# Fitting an antibody to a Ferrimonas polyhydroxyalkanoic acid system protein

This site on a polyhydroxyalkanoic acid system protein from Ferrimonas posed a mixed chemical problem. A hydrophobic helical stretch lay beside strands bearing lysine and arginine, with a glycine-containing turn exposing backbone nearby. An antibody Fv had to cover nonpolar surface while providing partners for charges and peptide groups. All structures and binding outcomes described here came from computation, and none was measured.

Target sequence: MTSIHIQRNHQMGHQGIRDLSERVASELAHRYQIRWRWQGNELRFKRAGASGLLLPETELITVQMKLGLVLMPMAKVIEIEIESQLDALLARQQV

Starting Fv: VH: EVKLEESGGGLVQPGGSLKLSCAASGFTGGIIYLSWVRQTPDKRLELVAATYLDYDFIYYPDSVKGRFTISRDRAKNTLYLQMSSLKSEDTAMYYCTRTVGSFNEMGTYWGQGTLVTVSA VL: DIVMTQSQKFMSTSVGDRVTVTCKASQNIGFEAAWYQQKPGQSPKGLIYSADDRESGVPDRFIGSGSGTDFTLTISNVQSGDLAEYFCQQQLSPPLTFGAGTKLELK

Computed backbone of the complex, before any changes:
């Protein structure tokens, strides 16, 4: 089955990357009808055909996703899109 | 209105063959996952073949691998199941299904089923 | 293969009651669970996808819940037309396996 695992380094500190995580989740919720919530240190999210989490850490952010029945054939496209969005947001915050 | 209609079932002897058809109408847009699911006399459900309308993916469980072949005719909007080397345990009601997904919703649709009886 | 276990084969209820059908996955499937209703003599009908999202046209008294390995279908204000067999299915990884079913009957 298809899983997506993305990691990126950052220099925003733990609170900075948690704030970024909420901004990412809010933008994705608006654009892609994703529901999300915090569960401890994990920002967990869900939509039709996909679920996962963002794990913000002091110098690292991790995105993990599982793709189900409908979105499995789109896995590569989805991975590239998430990487692009994450990289763009990280670049804006670190400048 | 979406509609799936299976046909091609019947009585066949062990070792025989049948080809099932599933005609679809009323479906628009989205990613379409196509499958054949059988329901045995004890009411258990088992997926026996699956594919996508527009993507190159085919799945068979070990119970039918090498004996069943799924195919589709996109122009006729029809899904097929070629069954060969049939066994008594293949006796079941065979349903075709379509799972349609988009960014906003998913839905799985089932036909009325076609009965396959494998008996000596 | 991911095994979907519905531990109760039969459940008794009355019209107007609230009933909960359970389903356990043999491994974490996230939210990739679906529920189907099958009335006697009919083909299955989709009810729930993604654990808690209702398919179009499904009454709001059908409530899906759960994630990971533990999933439930709750039917509030049971109607006589809800007396059927209910199946769960995992939609994460082929083969997309089904539970053995739970038949809802009148007391």
């Amino acid at each position: 089955m298809t899983s997506i695992h993305i990691q990126r380094n950052h220099q925003m500190g733990h609170q900075g990357i948690r704030d970024l995580s909420e901004r990412v989740a809010s933008e994705l919720a608006h654009r892609y009808q994703i529901r999300w919530r915090w569960q401890g240190n994990e920002l967990r999210f869900k939509r039709a055909g996909a679920s996962g989490l963002l794990l913000p850490e002091t110098e690292l952010i991790t995105v993990q996703m599982k793709l189900g029945l409908v979105l499995m054939p789109m896995a590569k496209v989805i991975e590239i899109e998430i990487e692009s969005q994450l990289d763009a947001l990280l670049a804006r915050q670190q400048v | 209105e979406v509609k799936l209609e299976e046909s091609g079932g019947g009585l066949v002897q062990p070792g025989g063959s049948l080809k099932l058809s599933c005609a679809a109408s009323g479906f628009t847009g989205g990613i379409i996952y196509l499958s054949w699911v059988r329901q045995t006399p004890d009411k258990r459900l088992e997926l026996v073949a699956a594919t996508y309308l527009d993507y190159d993916f085919i799945y068979y469980p070990d119970s039918v691998k090498g004996r069943f072949t799924i195919s589709r005719d996109r122009a006729k909007n029809t899904l097929y199941l070629q069954m060969s080397s049939l066994k008594s345990e293949d006796t079941a009601m065979y349903y075709c299904t379509r799972t349609v997904g988009s960014f906003n919703e998913m839905g799985t649709y089932w036909g009325q089923g076609t009965l396959v009886t494998v008996s000596a | 293969d991911i095994v979907m276990t519905q531990s109760q084969k039969f459940m008794s209820t009355s019209v107007g009651d609230r009933v909960t059908v359970t389903c356990k996955a043999s491994q974490n499937i996230g939210f990739e669970a679906a529920w189907y209703q099958q009335k006697p003599g009919q083909s299955p009908k989709g009810l729930i996808y993604s654990a808690d999202d209702r398919e179009s046209g499904v009454p709001d008294r059908f409530i899906g819940s759960g994630s990971g390995t533990d999933f439930t279908l709750t039917i509030s204000n049971v109607q006589s037309g809800d007396l059927a067999e209910y199946f769960c299915q995992q939609q994460l990884s082929p083969p997309l396996t089904f539970g053995a079913g739970t038949k809802l009957e009148l007391k």

Numbering runs sequentially along each chain, without an antibody numbering scheme. Binder residues are marked HC (heavy chain) or LC (light chain), and unmarked residues belong to the target.

In the starting model, the HC loops and LC CDR3 surrounded the helical stretch from Leu69 to Met74, while LC Asp52 and LC Asp53 formed salt bridges with Arg35 and Lys46. Each round was compared with the working design, the best found up to that point.

## Round 1

LC F31Y was predicted to be harmless but no improvement. In CDR1, LC Phe31 had rested against Lys46 and Ser51, whereas tyrosine kept only Lys46. Both rings can lie along a lysine's aliphatic stem, and the added hydroxyl found no steady partner. Phenylalanine stayed.

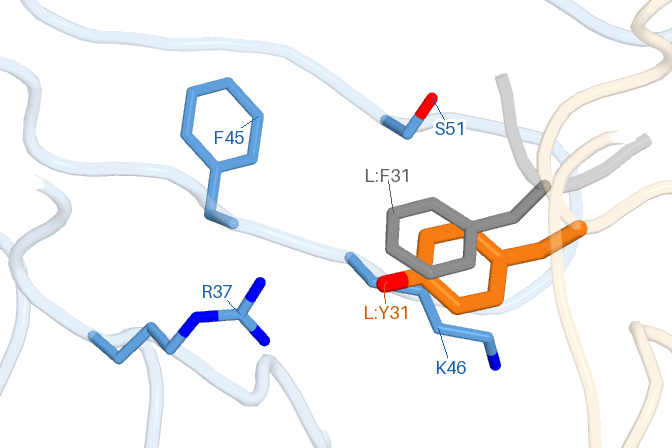
LC F31Y near Arg37, Phe45, Lys46 and Ser51, with the old side chain gray, the new one orange and target residues blue. These views use one predicted model apiece and draw its polar contacts as dashes; the text goes by what most predictions agree on, which may be fewer bonds.

## Round 2

HC F57L/HC T99K was disfavored by the calculation and dropped. Leucine in CDR2 lost the phenylalanine's contact with Met72. Lysine in CDR3 kept the threonine's contact with Leu69 and reached Val70, but brought a charge to nonpolar surface. LC Gln91 also lost its backbone hydrogen bond to Leu69, and LC Glu32 left Gly68. Burying the charge may have been costly, though neither substitution was tested alone.

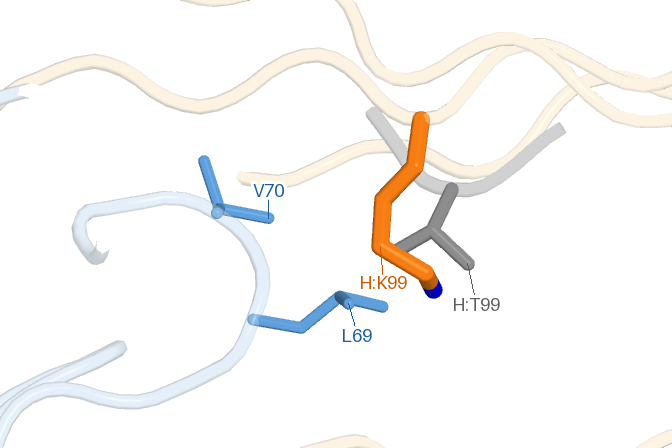
HC T99K beside Leu69 and Val70.

## Round 3

With LC Q91F, predicted affinity was essentially unchanged. This CDR3 position kept its hydrogen bond to Leu69, which joined two backbones and did not need the glutamine side chain. Its packing moved from Leu69 to Val70, while HC Tyr52 and LC Pro94 picked up Leu69. Contacts seemed merely redistributed, and glutamine was retained.

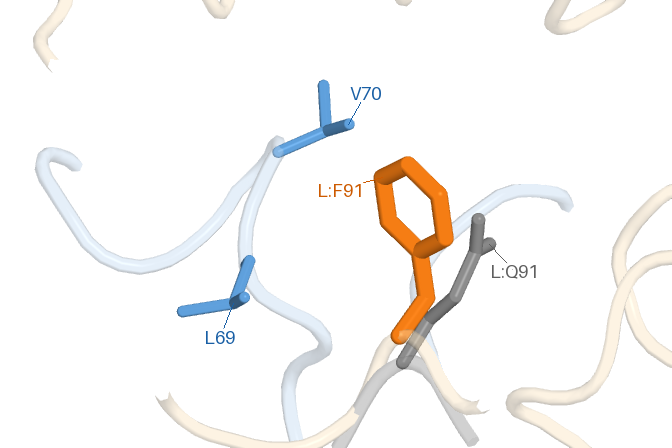
LC Q91F with Leu69 and Val70.

## Round 4

HC F103P was computed to be neutral and was not kept. In CDR3, HC Phe103 had lain against Tyr32 and Arg47 and hydrogen-bonded to Arg47 through its backbone. Proline only grazed Gln33 and Arg47. Losing so much at no apparent cost suggested that the aromatic ring contributed little overall.

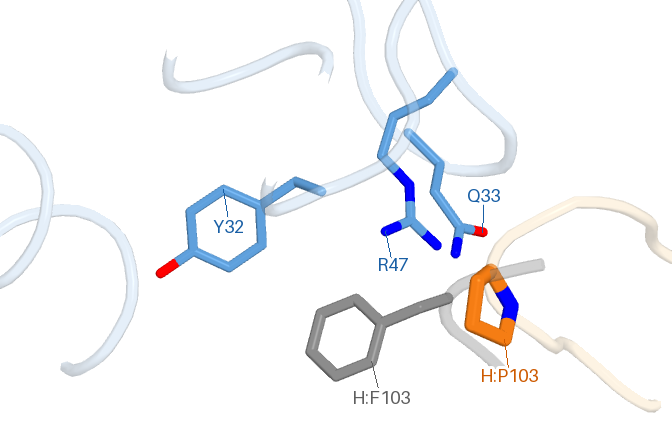
HC F103P near Tyr32, Gln33 and Arg47.

## Round 5

LC S50R was expected to reduce affinity sharply and was rejected. LC Ser50, in CDR2, had made a backbone hydrogen bond to Lys46. The variant could not be placed reliably on the target, so its contacts offered no explanation. Plausibly, arginine was too large for this spot, and its charge may have been unwelcome beside Lys46.

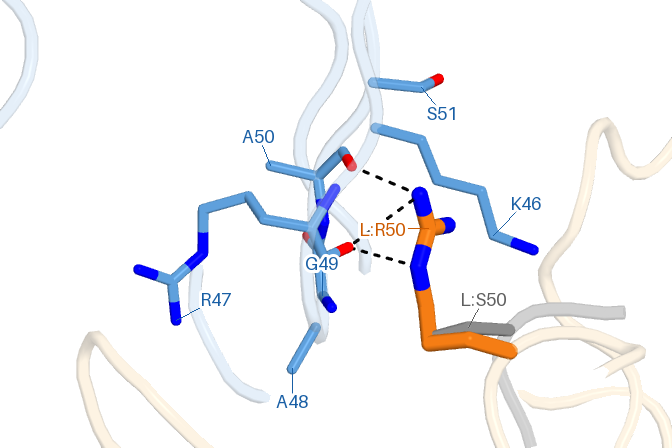
LC S50R and the target segment from Lys46 to Ser51.

## Round 6

The calculation was indifferent to HC M106V. The CDR3 methionine had reached both Ala48 and Val70, while the shorter valine touched only Val70. A smaller hydrophobic group apparently sufficed, but with nothing gained, methionine remained.

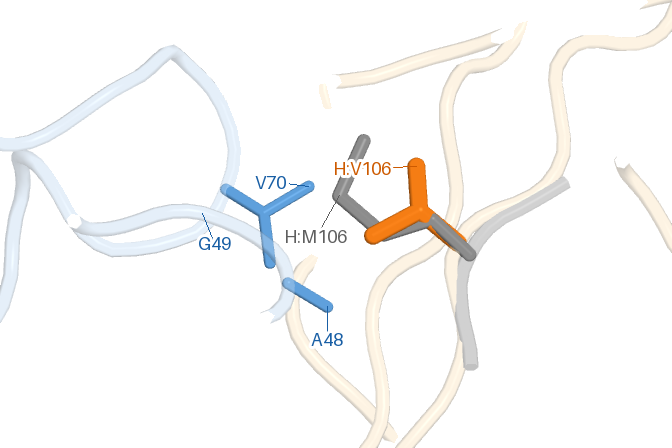
HC M106V near Ala48, Gly49 and Val70.

## Round 7

HC F57I/LC F31R was predicted to be very harmful and was discarded. The two phenylalanines had contacted Met72 on the HC side and Lys46 and Ser51 on the LC side. No dependable binding arrangement emerged for the variant. Arginine near Arg35 and Lys46 could have caused repulsion, but this round could not separate the two substitutions.

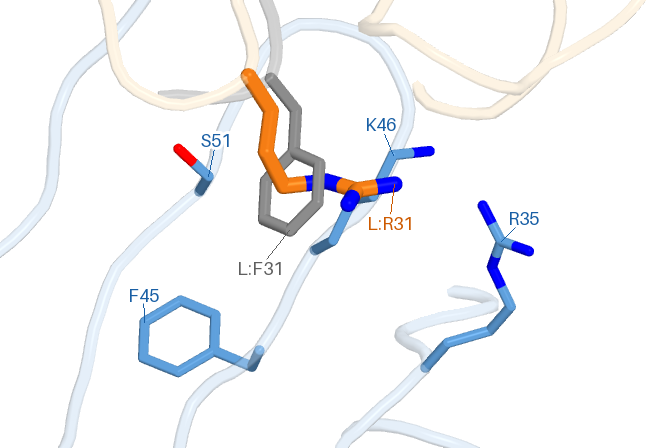
LC F31R, with the variant laid onto the earlier design's pose, near Arg35, Phe45, Lys46 and Ser51.

## Round 8

HC I31W was expected to hurt binding. In CDR1, isoleucine had contacted Val70 and Met74, and tryptophan traded Met74 for Leu71. The broad, rigid indole perhaps fitted this helical surface less well than a compact branched group. Isoleucine stayed.

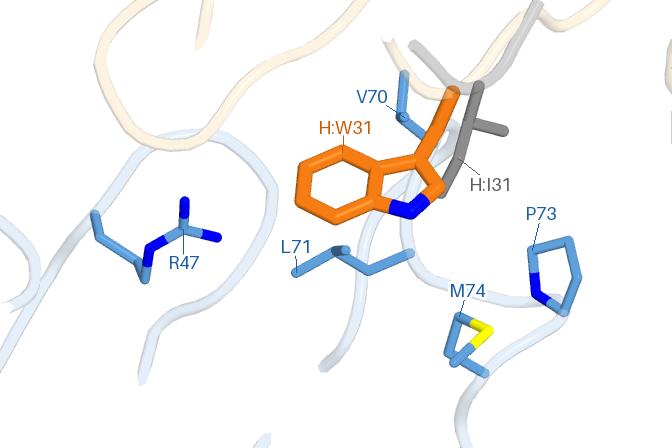
HC I31W among Arg47, Val70, Leu71, Pro73 and Met74.

## Round 9

HC Y55T/LC S50T left predicted binding about where it was, and neither was adopted. In HC CDR2, threonine gave up most of the tyrosine's contact with Pro73. LC Thr50 preserved the backbone bond to Lys46, packed against that residue and added a hydrogen bond to the Gly49 backbone. A small hydroxyl side chain seemed to fit there, although a gain and a loss may have cancelled.

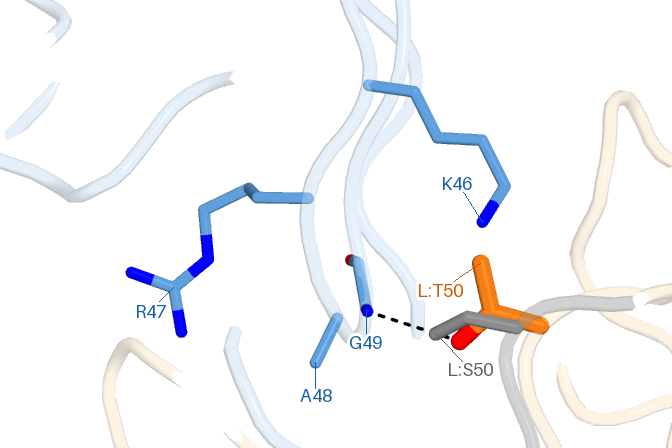
LC S50T beside Lys46, Arg47, Ala48 and Gly49.

## Round 10

HC Y33W/LC Y49L was neither favored nor disfavored by the calculation. Tryptophan in HC CDR1 extended the tyrosine's coverage of Leu69 to Val70, while leucine in the LC framework lost the contact with Ala48. Neighbors shifted too, with HC Ile31 moving from Val70 to Pro73 and HC Thr99 from Leu69 to Val70. The working design stood.

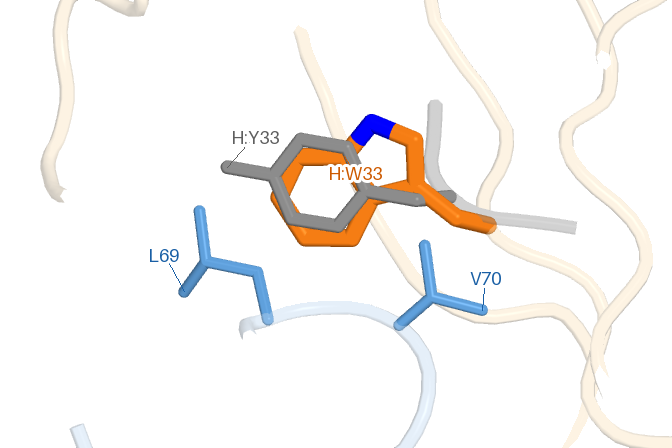
HC Y33W with Leu69 and Val70.

## Round 11

HC F103G was computed to be favorable and entered the working design. Glycine surrendered the ring's packing against Tyr32 and Arg47 but, unlike proline, kept the backbone hydrogen bond to Arg47. HC Asn104 gained a hydrogen bond to the Ala48 backbone, LC Ser93 gained one to the Met1 backbone, and HC Tyr55 reached Met74. Glycine's flexibility may have let CDR3 settle in a way that neither phenylalanine nor proline allowed.

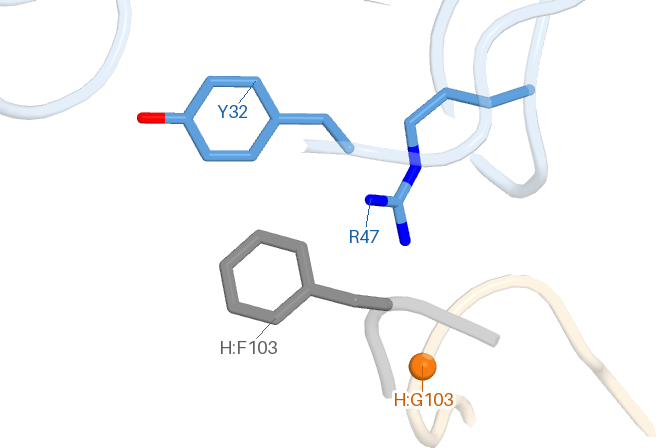
HC F103G near Tyr32 and Arg47.

## Round 12

HC F57I/LC L96G was expected to enhance affinity greatly, and both substitutions were carried forward. HC Phe57 had by then no stable target contact, whereas isoleucine packed against Met72 and Pro73. In LC CDR3, glycine nearly abandoned the leucine's contact with Leu69. HC Tyr52 and LC Pro94 moved onto Leu69, LC Gln91 stopped packing against it, and HC Thr99 shifted to Val70.

Removing bulk may have let the helix seat differently, but the credit belonged to the pair. The presence of HC Ile57 here also made LC Arg31 the likelier culprit in round 7, although the backgrounds differed.

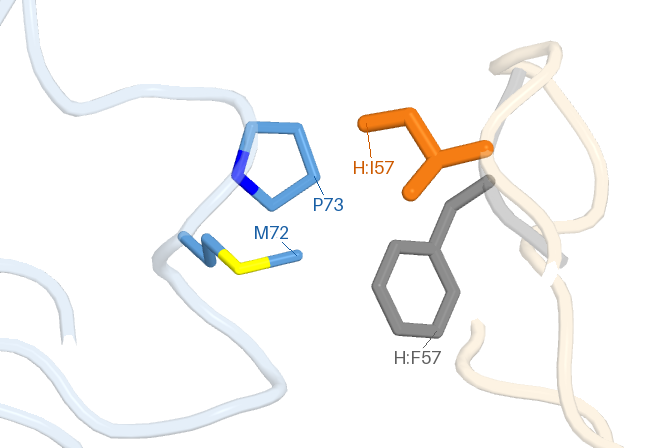
HC F57I beside Met72 and Pro73.

## Round 13

LC S50Y was strongly disfavored by the calculation and set aside. Tyrosine replaced the backbone bond to Lys46 with packing from Lys46 through Gly49 and hydrogen bonds to the Arg47 and Ala50 backbones. Meanwhile, LC Glu32 lost its bond to the Ala50 backbone, and HC Ile57 lost Met72. Together with the arginine and threonine results, this suggested that bulk here disturbed the wider fit, however rich the local contacts looked.

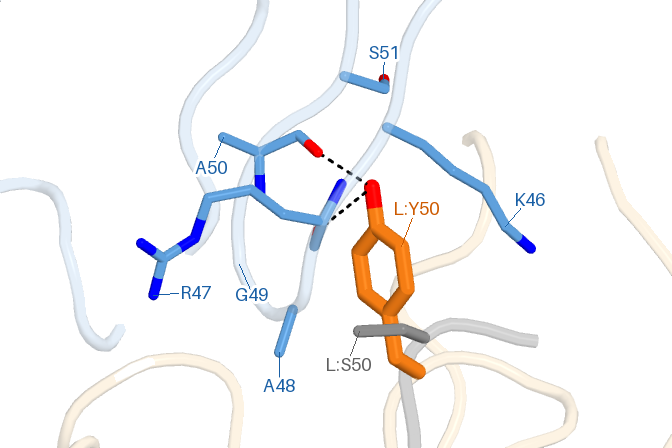
LC S50Y against the target segment from Lys46 to Ser51.

## Round 14

LC Y49R/LC L92Y was computed to be highly unfavorable and was not retained. Arginine still touched Ala48 but added positive charge near the basic strands. Tyrosine in CDR3 kept the leucine's contact with Met1 and lost Lys66. Despite some new contacts elsewhere, HC Tyr52 lost its packing on Leu69 and Met72, and HC Ile57 also left Met72. Either substitution could have loosened the hold on the helix.

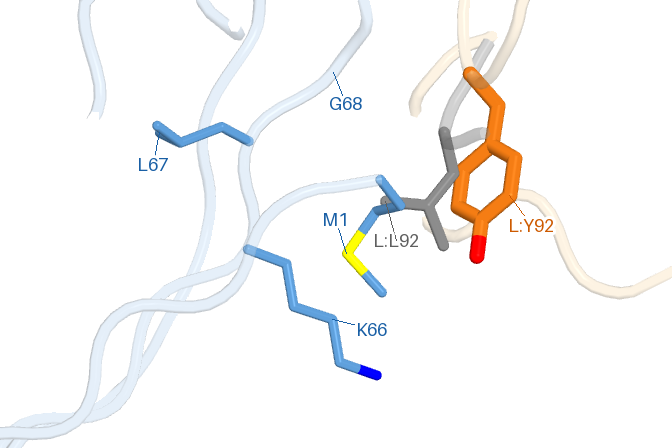
LC L92Y near Met1, Lys66, Leu67 and Gly68.

## Round 15

HC G101L was predicted to be helpful and joined the working design. The CDR3 glycine had only brushed Val70, while leucine contacted Ala48, Val70 and Leu71. It probably filled unused nonpolar space between the turn and the helix.

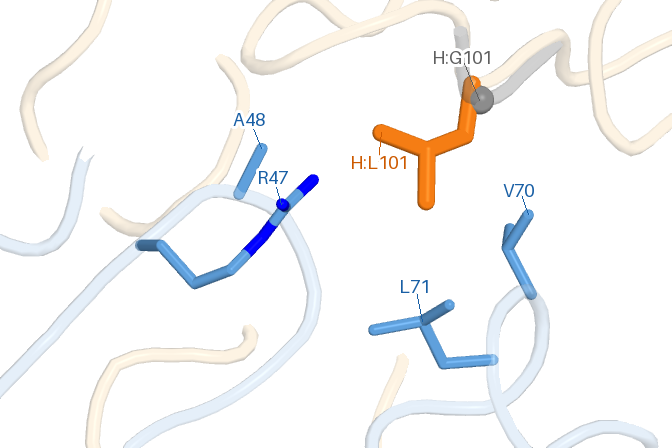
HC G101L among Arg47, Ala48, Val70 and Leu71.

## The resulting design and the target's preferences

The best design overall carried HC F57I/HC G101L/HC F103G/LC L96G. It was strongly favored over the start by the calculation, and its interface was modelled with confidence.

Final Fv: VH: EVKLEESGGGLVQPGGSLKLSCAASGFTGGIIYLSWVRQTPDKRLELVAATYLDYDIIYYPDSVKGRFTISRDRAKNTLYLQMSSLKSEDTAMYYCTRTVLSGNEMGTYWGQGTLVTVSA VL: DIVMTQSQKFMSTSVGDRVTVTCKASQNIGFEAAWYQQKPGQSPKGLIYSADDRESGVPDRFIGSGSGTDFTLTISNVQSGDLAEYFCQQQLSPPGTFGAGTKLELK

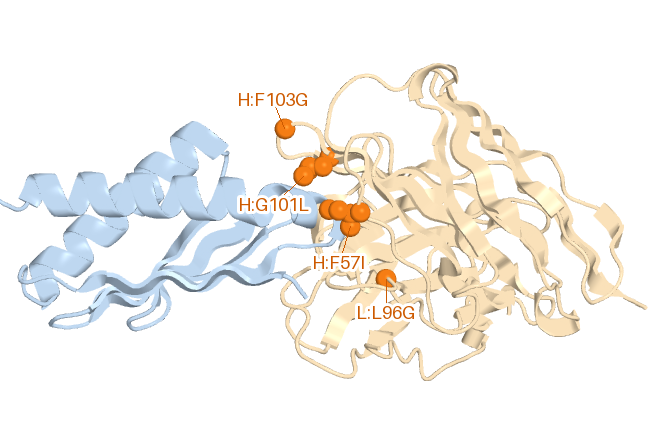
The final complex, with the target pale blue, the binder pale orange and side chains that differ from the start shown as orange spheres.

The predictions favored well-fitted hydrophobic cover from Leu69 to Met74. Aliphatic side chains at HC 31, 57, 101 and 106 supplied it, alongside HC Tyr33, HC Tyr52, HC Tyr55, HC Thr99 and LC Pro94. HC Tyr52 and LC Gln91 also hydrogen-bonded to the Leu69 backbone. Glycine was preferred at HC 103 and, in combination with HC Ile57, at LC 96.

On the basic side, the favored designs kept a small polar residue at LC 50, an aromatic ring at LC 31, and the bonds from HC 103 to Arg47 and from HC Asn104 to the Ala48 backbone. LC Asp52 and LC Asp53 paired with Arg35 and Lys46, though their importance was never tested.

The predictions argued against bulk at LC 50 and tryptophan at HC 31. Every variant that added lysine or arginine also fared worse, although only LC S50R isolated such a change. They favored adding hydrophobic volume where space appeared open, while leaving room and flexibility where the loops met the target closely.